User: What is the starting design, and how does it sit on its target?

Target, a Knr4/Smi1-like domain-containing protein from Actinomycetes: MMISVELRQAFEAVRSAAKLEREWSMMNSFPEGISRAPGLDAPTEYLDLLTFVDGPILGQVVVYRCKVVESMQVYAEEDEGAPVRLGVEKWFCFGKANEDPLFINRRDGTVWGFPDRGIVWQDSEVFGQFAGSLGEFLETYALGSKYLTLPGVDEDDQWWRLLKHVGRV

Starting minibinder, 76 residues: MEELVEELKREYPEDELTPEVVKAYEDFVEAYKAGGGDEAIENFIDDLNQFANSTQDEEVKEILKEMIALLFEALQ

Here is the predicted structure of the unmutated complex.
Amino acid sequence: MMISVELRQAFEAVRSAAKLEREWSMMNSFPEGISRAPGLDAPTEYLDLLTFVDGPILGQVVVYRCKVVESMQVYAEEDEGAPVRLGVEKWFCFGKANEDPLFINRRDGTVWGFPDRGIVWQDSEVFGQFAGSLGEFLETYALGSKYLTLPGVDEDDQWWRLLKHVGRV
Amino acid sequence: MEELVEELKREYPEDELTPEVVKAYEDFVEAYKAGGGDEAIENFIDDLNQFANSTQDEEVKEILKEMIALLFEALQ
Repeated sequence: MMISVELRQAFEAVRSAAKLEREWSMMNSFPEGISRAPGLDAPTEYLDLLTFVDGPILGQVVVYRCKVVESMQVYAEEDEGAPVRLGVEKWFCFGKANEDPLFINRRDGTVWGFPDRGIVWQDSEVFGQFAGSLGEFLETYALGSKYLTLPGVDEDDQWWRLLKHVGRV
Repeated sequence: MEELVEELKREYPEDELTPEVVKAYEDFVEAYKAGGGDEAIENFIDDLNQFANSTQDEEVKEILKEMIALLFEALQ
């Protein structure tokens, strides 16, 4: 139970708000948590999140469900032809923002991704840290004001409007 | 009651779906027949949303979105 009270409360608020509109209900997802995933080689904080919510979809931010995430590690595979090589031994792909994969650094738990706008992530030279932890990433990007900084997001985004509705932004 | 299951089978034959979608469908049918009701439908929608967001195949993504819309109507 590493998920903070604040983060849990934020999730419950947005989950409840999403039920108020058909658009929000259809475009976002808050699956029930699962028992601790057996045999999944994943960062502890990701596994803890899954016990609370098994792969939420928060607008442009997708956290992969337990049953999907192993196949998505293909995005963390080293790519000799790309500016950023990655590598599954260092990076765990836990989701995406828009079409850009999001990673946890397996060594220190920091969250990284591709902040460039207007370039496909495979061609980007900019691979940078978004947050010091998964919890921080969720609180500040997926559920907070930094959501507007993510690729593909503007003020008309359905999730941005939900965040404003519940007073998180 | 089984109108939803029959409609899905008719509109989306299993041989046109990926193995993970077929598995999720089978799990849904089992849960639905066991009396899971709307919860079974919601869980299947969650799976389909995940698959739609994890595939690079635009045709598969569109099929999944169509299935989601059909299932969502069943919740109404």

Reply: All structures and binding effects here are computed, not measured. The binder's third helix makes most of the contact. Its Gln50 hydrogen-bonds to the backbone of target Gly55, Val63 and Arg65, while its Asp47 pairs with target Arg65 and Lys67. From the fourth helix, binder Phe72 rests against target Ser25 and Met26.

User: If the first trial's swaps, N43W/D46L/Q76E, were adopted, would they be worth keeping for binding?

Reply: No, predicted binding declines sharply. Leucine cannot make binder Asp46's hydrogen bond to target Ser29, and tryptophan adds bulk near target Arg65. Either could matter, but the variant has no reliable placement to inspect.

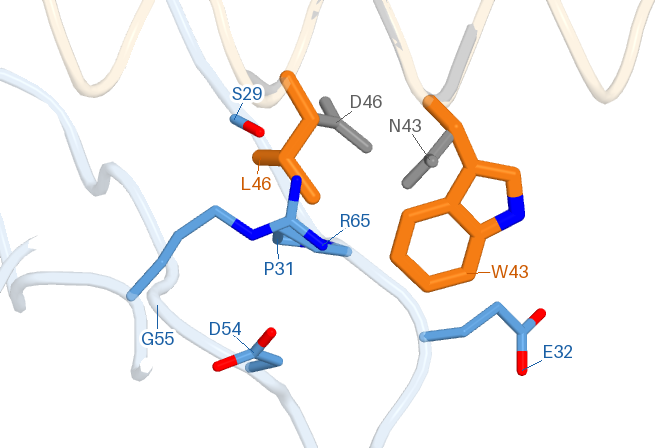
D46L and N43W overlaid on the earlier pose near target Ser29, Pro31 and Arg65, with old side chains gray, new ones orange and target residues blue. In every panel, a dashed line is a polar contact in that particular model; a bond that most other predictions lack is treated as absent in the text.

User: Does D47W/N53Y/E73Q weaken binding?

Reply: Yes, it is predicted to weaken it greatly. Binder Asp47 and Glu73 lose the charges that pair with target Arg65, Lys67 and Arg22, and tyrosine replaces binder Asn53, which hydrogen-bonds to target Lys96. Lost charge pairing is a plausible cause, though the new pose is too uncertain to tell.

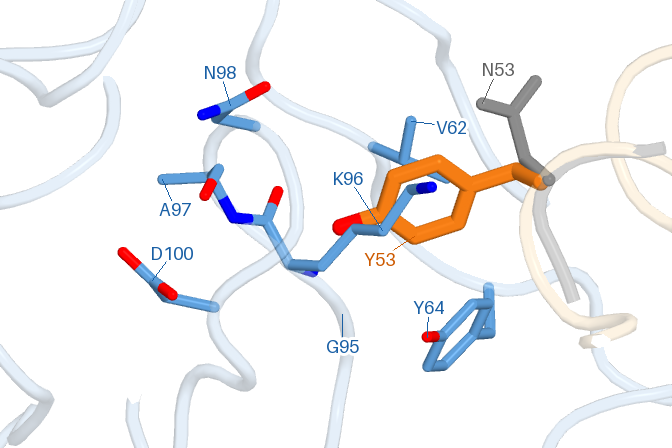
N53Y overlaid on the earlier pose beside target Val62, Tyr64 and Lys96.

User: Would F51L/A69S/E73R strengthen the binder's grip?

Reply: No, the modelled grip is much weaker. Binder Leu51 loses the contact phenylalanine makes with target Val68, and binder Arg73 cannot keep the salt bridge to target Arg22. Binder Ser69, like alanine, only grazes target Met26. Binder Glu39 also ends up near target Glu32, where like charges probably repel.

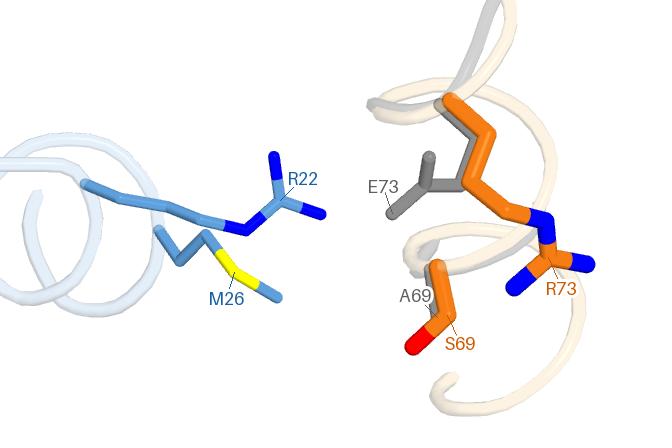
A69S and E73R near target Arg22 and Met26.

User: Would D46E/D47Q/A69F be worth keeping?

Reply: No, computed binding falls steeply. Glutamate lengthens the binder side chain that meets target Ser29, and glutamine removes the charge facing target Arg65 and Lys67. Phenylalanine adds bulk near target Met26. Without a dependable pose, these effects cannot be separated.

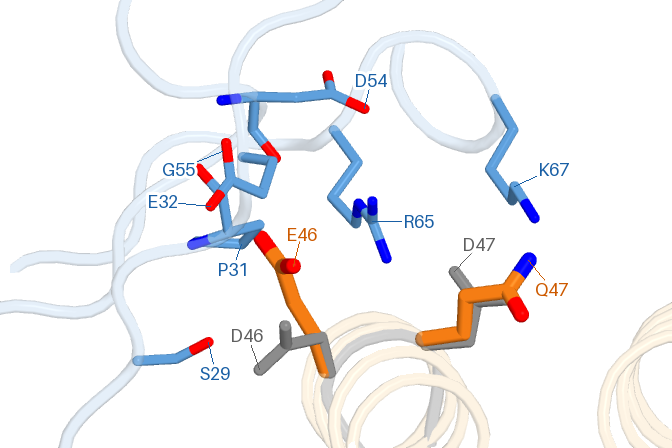
D46E and D47Q overlaid on the earlier pose near target Ser29, Arg65 and Lys67.

User: Does D46Y/N53F/F72L weaken binding?

Reply: Yes, the predicted loss is large. Rings replace two small polar binder residues that hydrogen-bond to target Ser29 and Lys96, and leucine replaces the ring against target Met26. Crowding or lost bonds may be responsible, but no trustworthy arrangement emerges.

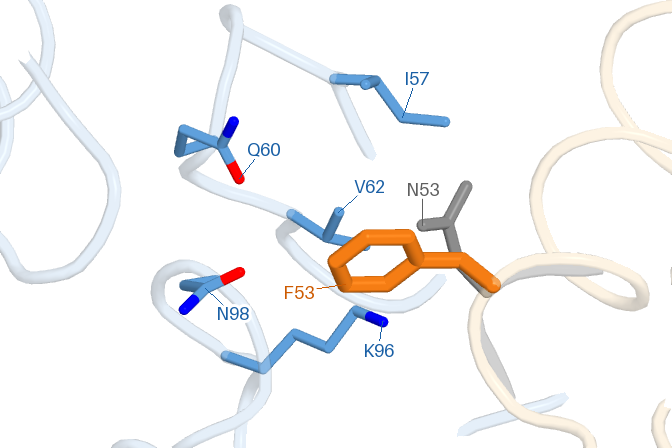
N53F overlaid on the earlier pose near target Ile57, Val62 and Lys96.

User: Would A69Y/F72V strengthen the grip?

Reply: No, it is expected to weaken it severely. The binder adopts a different pose, with both positions leaving target Met26. Binder Tyr69 hydrogen-bonds to target Lys96 and Glu99, and binder Val72 meets target Tyr64, Val68 and Met72. These contacts evidently do not make up for the original fit.

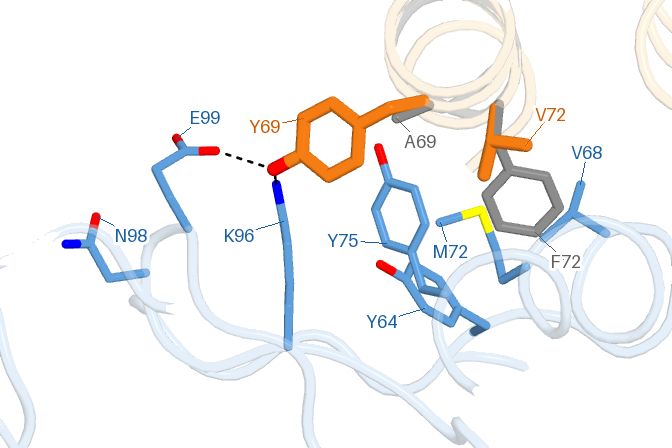
A69Y and F72V, with the old binder overlaid on the new pose, near target Tyr64, Met72, Lys96 and Glu99.

User: If D46V/Q50Y/Q56W were adopted, would binding benefit?

Reply: No, predicted binding drops a long way. Binder Tyr50 still bonds to target Arg65 but lacks glutamine's network with the target backbone. Binder Val46 trades target Ser29 for Met26, and binder Trp56 leans on target Val74 and Tyr75. As the pose shifts, binder Glu42 gains a salt bridge to target Arg22, while binder Asp47 loses its own. The central polar anchors seem hard to replace.

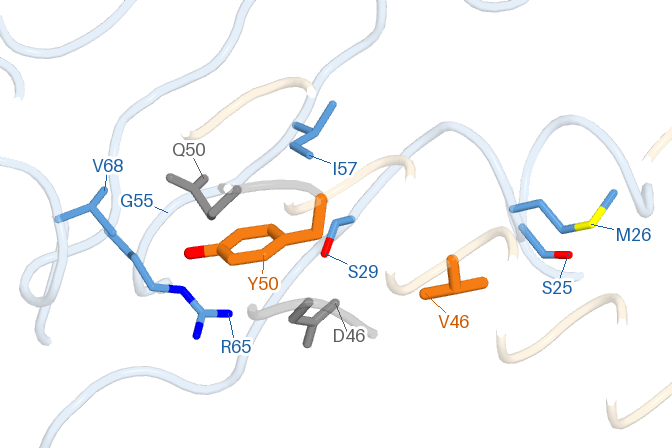
Q50Y and D46V near target Met26, Ser29, Gly55 and Arg65.

User: Does N53H/S54I/F72A weaken binding?

Reply: No, it strengthens predicted binding, and this variant becomes the reference. Binder Ser54 reaches only target Met72, whereas isoleucine also contacts target Tyr64 and Val68. Binder His53 lies against target Ile57 and Val62, keeping the backbone bond to target Lys96. Binder Ala72 still touches target Met26, and binder Asn43 gains a backbone hydrogen bond with target Arg65.

Binder Gln56 and Glu73 lose their bonds to target Tyr75 and Arg22. Better coverage of the hydrophobic patch probably outweighs that, though no swap is isolated.

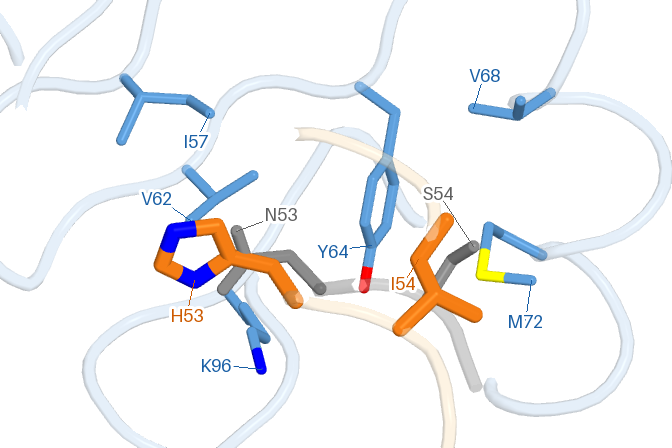
N53H and S54I among target Ile57, Val62, Tyr64, Val68 and Met72.

User: Would E39K/N49K strengthen the grip?

Reply: Yes, modelled binding strengthens, and both swaps join the reference. Binder Glu39 has no lasting contact, but lysine forms a salt bridge with target Glu32. Binder Asn49 only brushes target Met26 and Ile57, while lysine lies along Met26 and hydrogen-bonds to the backbone of target Ser25, Met26 and Asn28. Its reach and positive tip likely suit those carbonyl oxygens.

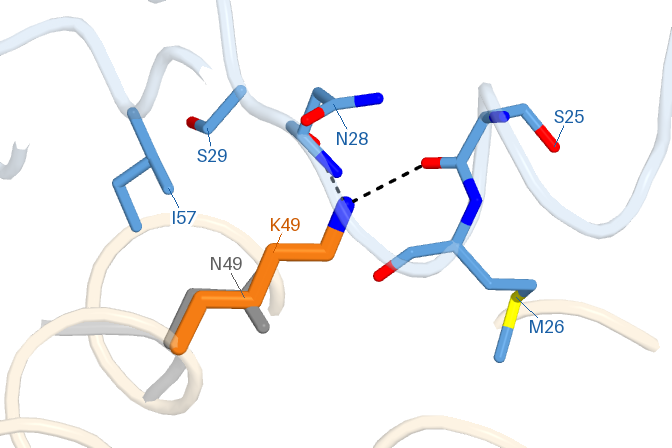
N49K near target Ser25, Met26 and Asn28.

User: Would E3D/Y12F/D27E be worth keeping?

Reply: Yes, computed binding improves, and all three carry forward. On the binder's second helix, Asp27 hardly reaches target Lys67, while the longer glutamate forms a salt bridge. That is the likeliest explanation, since binder positions 3 and 12 make no consistent target contact before or after, but indirect effects remain possible.

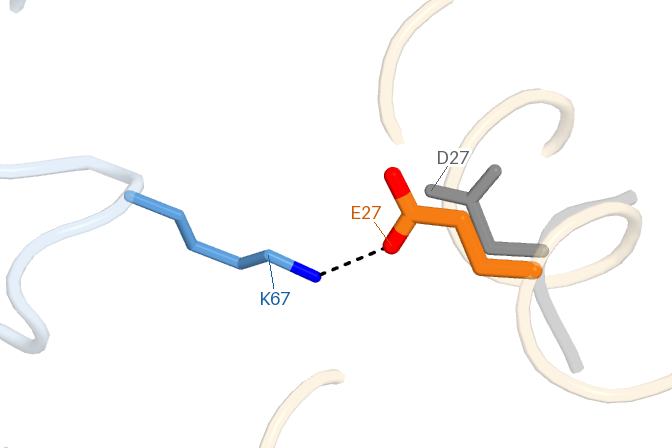
D27E beside target Lys67.

User: Does Q50K/H53R/I54Y weaken binding?

Reply: Yes, drastically in the prediction. The binder sits differently, and all three positions lose their hold, including binder Gln50's bonds to the target backbone and binder Ile54's hydrophobic contacts. New positive charges near target Arg65 and Lys96, or tyrosine's bulk, may be incompatible with the reference pose.

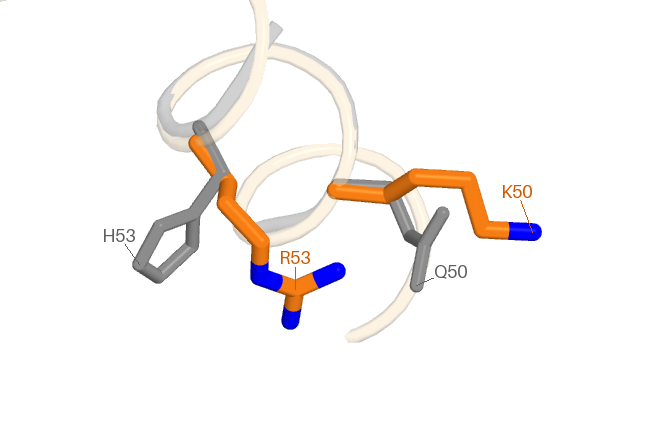
Q50K and H53R, with the old binder overlaid on the new pose and no target residue close enough to draw.

User: Would K49E/I54N strengthen the grip?

Reply: No, the expected grip is far weaker. Glutamate cannot donate binder Lys49's hydrogen bonds to the target backbone, and asparagine offers a polar group to target Tyr64, Val68 and Met72. Both look like chemical mismatches, although no convincing pose confirms this.

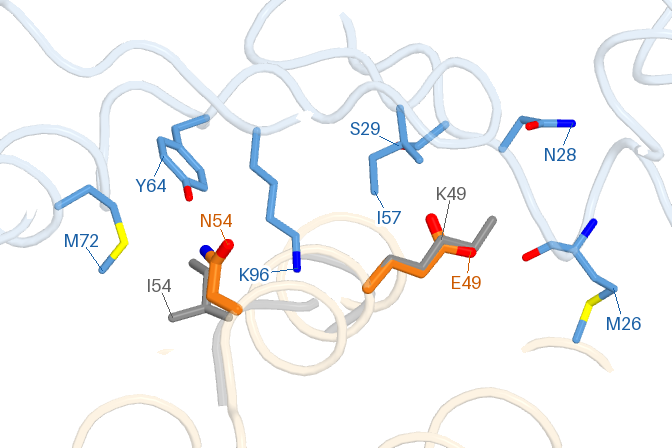
K49E and I54N overlaid on the earlier pose near target Met26, Asn28, Tyr64 and Met72.

User: If K49L/Q50D/I68V were adopted, would they be worth keeping?

Reply: No, predicted binding declines heavily. Binder Leu49 still touches target Met26, and binder Asp50 target Arg65, but both lose their hydrogen bonds to the target backbone. Binder Glu27 and Asn43 also lose their bonds. Binder Val68 settles against target Met26, and binder Glu73 regains target Arg22, apparently too little compensation.

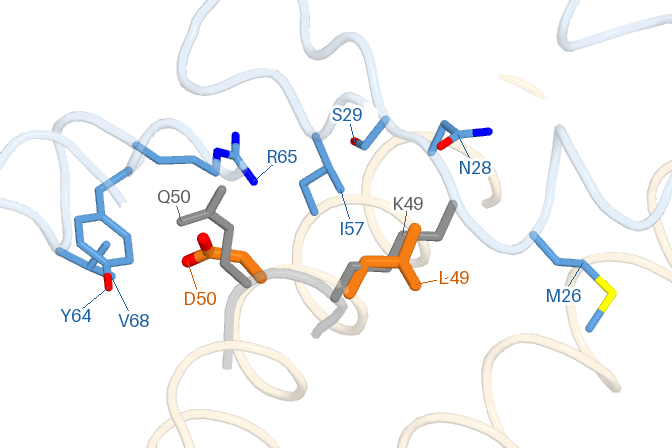
Q50D and K49L near target Met26, Asn28, Tyr64 and Arg65.

User: Does D46R/Q76M weaken binding?

Reply: Yes, the model has it weaker. Binder Arg46 stays against target Pro31 and gains a salt bridge to target Glu32, but gives up the hydrogen bond to target Ser29. Binder Asn43 loses its backbone bond with target Arg65, while binder position 76 still only skims target Arg22. The short aspartate seems to fit better.

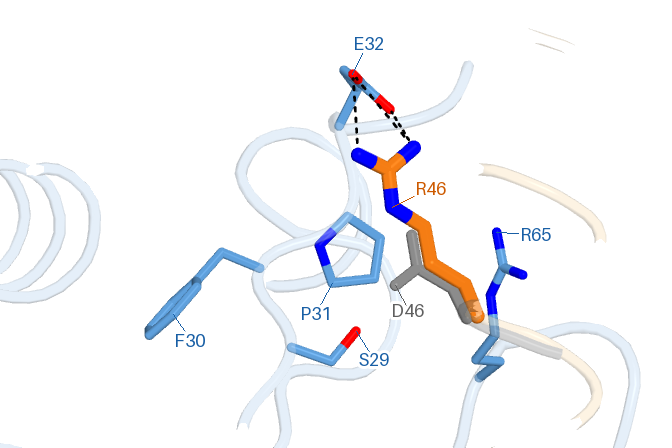
D46R near target Ser29, Pro31 and Glu32.

User: Would E27P/D47I strengthen the grip?

Reply: No, it weakens the predicted grip. The swaps remove the binder's salt bridges to target Arg65 and Lys67, leaving binder Ile47 just grazing Arg65. Binder Asn43 and Phe51 lose their contacts too. Lost charge pairing probably contributes, and proline may also distort the second helix.

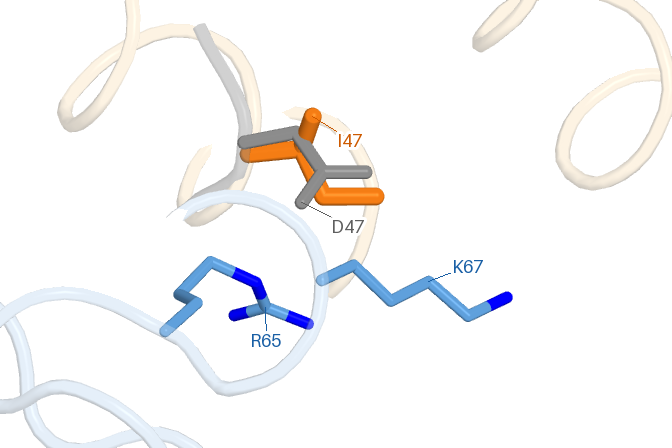
D47I beside target Arg65 and Lys67.

User: Which design comes out best overall?

Reply: The one carrying E3D/Y12F/D27E/E39K/N49K/N53H/S54I/F72A. Its predicted binding is far better than the start's, and its interface is modelled with confidence.

Final sequence: MEDLVEELKREFPEDELTPEVVKAYEEFVEAYKAGGGDKAIENFIDDLKQFAHITQDEEVKEILKEMIALLAEALQ

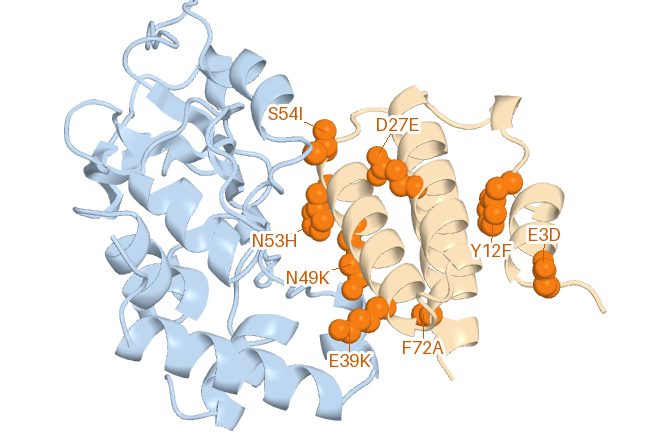
The whole final complex, with the target pale blue, the binder pale orange and side chains that differ from the start as orange spheres.

User: What does this target want from a binder?

Reply: The predictions favor a third helix anchored by hydrogen bonds: binder Gln50 to the target backbone at Gly55, Val63 and Arg65, binder Lys49 to the backbone around target Met26, and binder Asp46 and Asn43 to target Ser29 and Arg65, respectively. They favor acids at binder positions 27 and 47 facing the target's Arg65 and Lys67 patch, and lysine at binder position 39 facing target Glu32.

For the target's hydrophobic surface around Val62, Tyr64, Val68 and Met72, they favor binder Phe51, His53 and Ile54, while a small alanine suffices at binder position 72.

They disfavor replacing binder Asp46, Gln50 or Lys49, removing the charge at 47, putting larger side chains at 53, or using tyrosine or asparagine at 54. Every trial combines swaps, so these preferences for single positions remain inferences.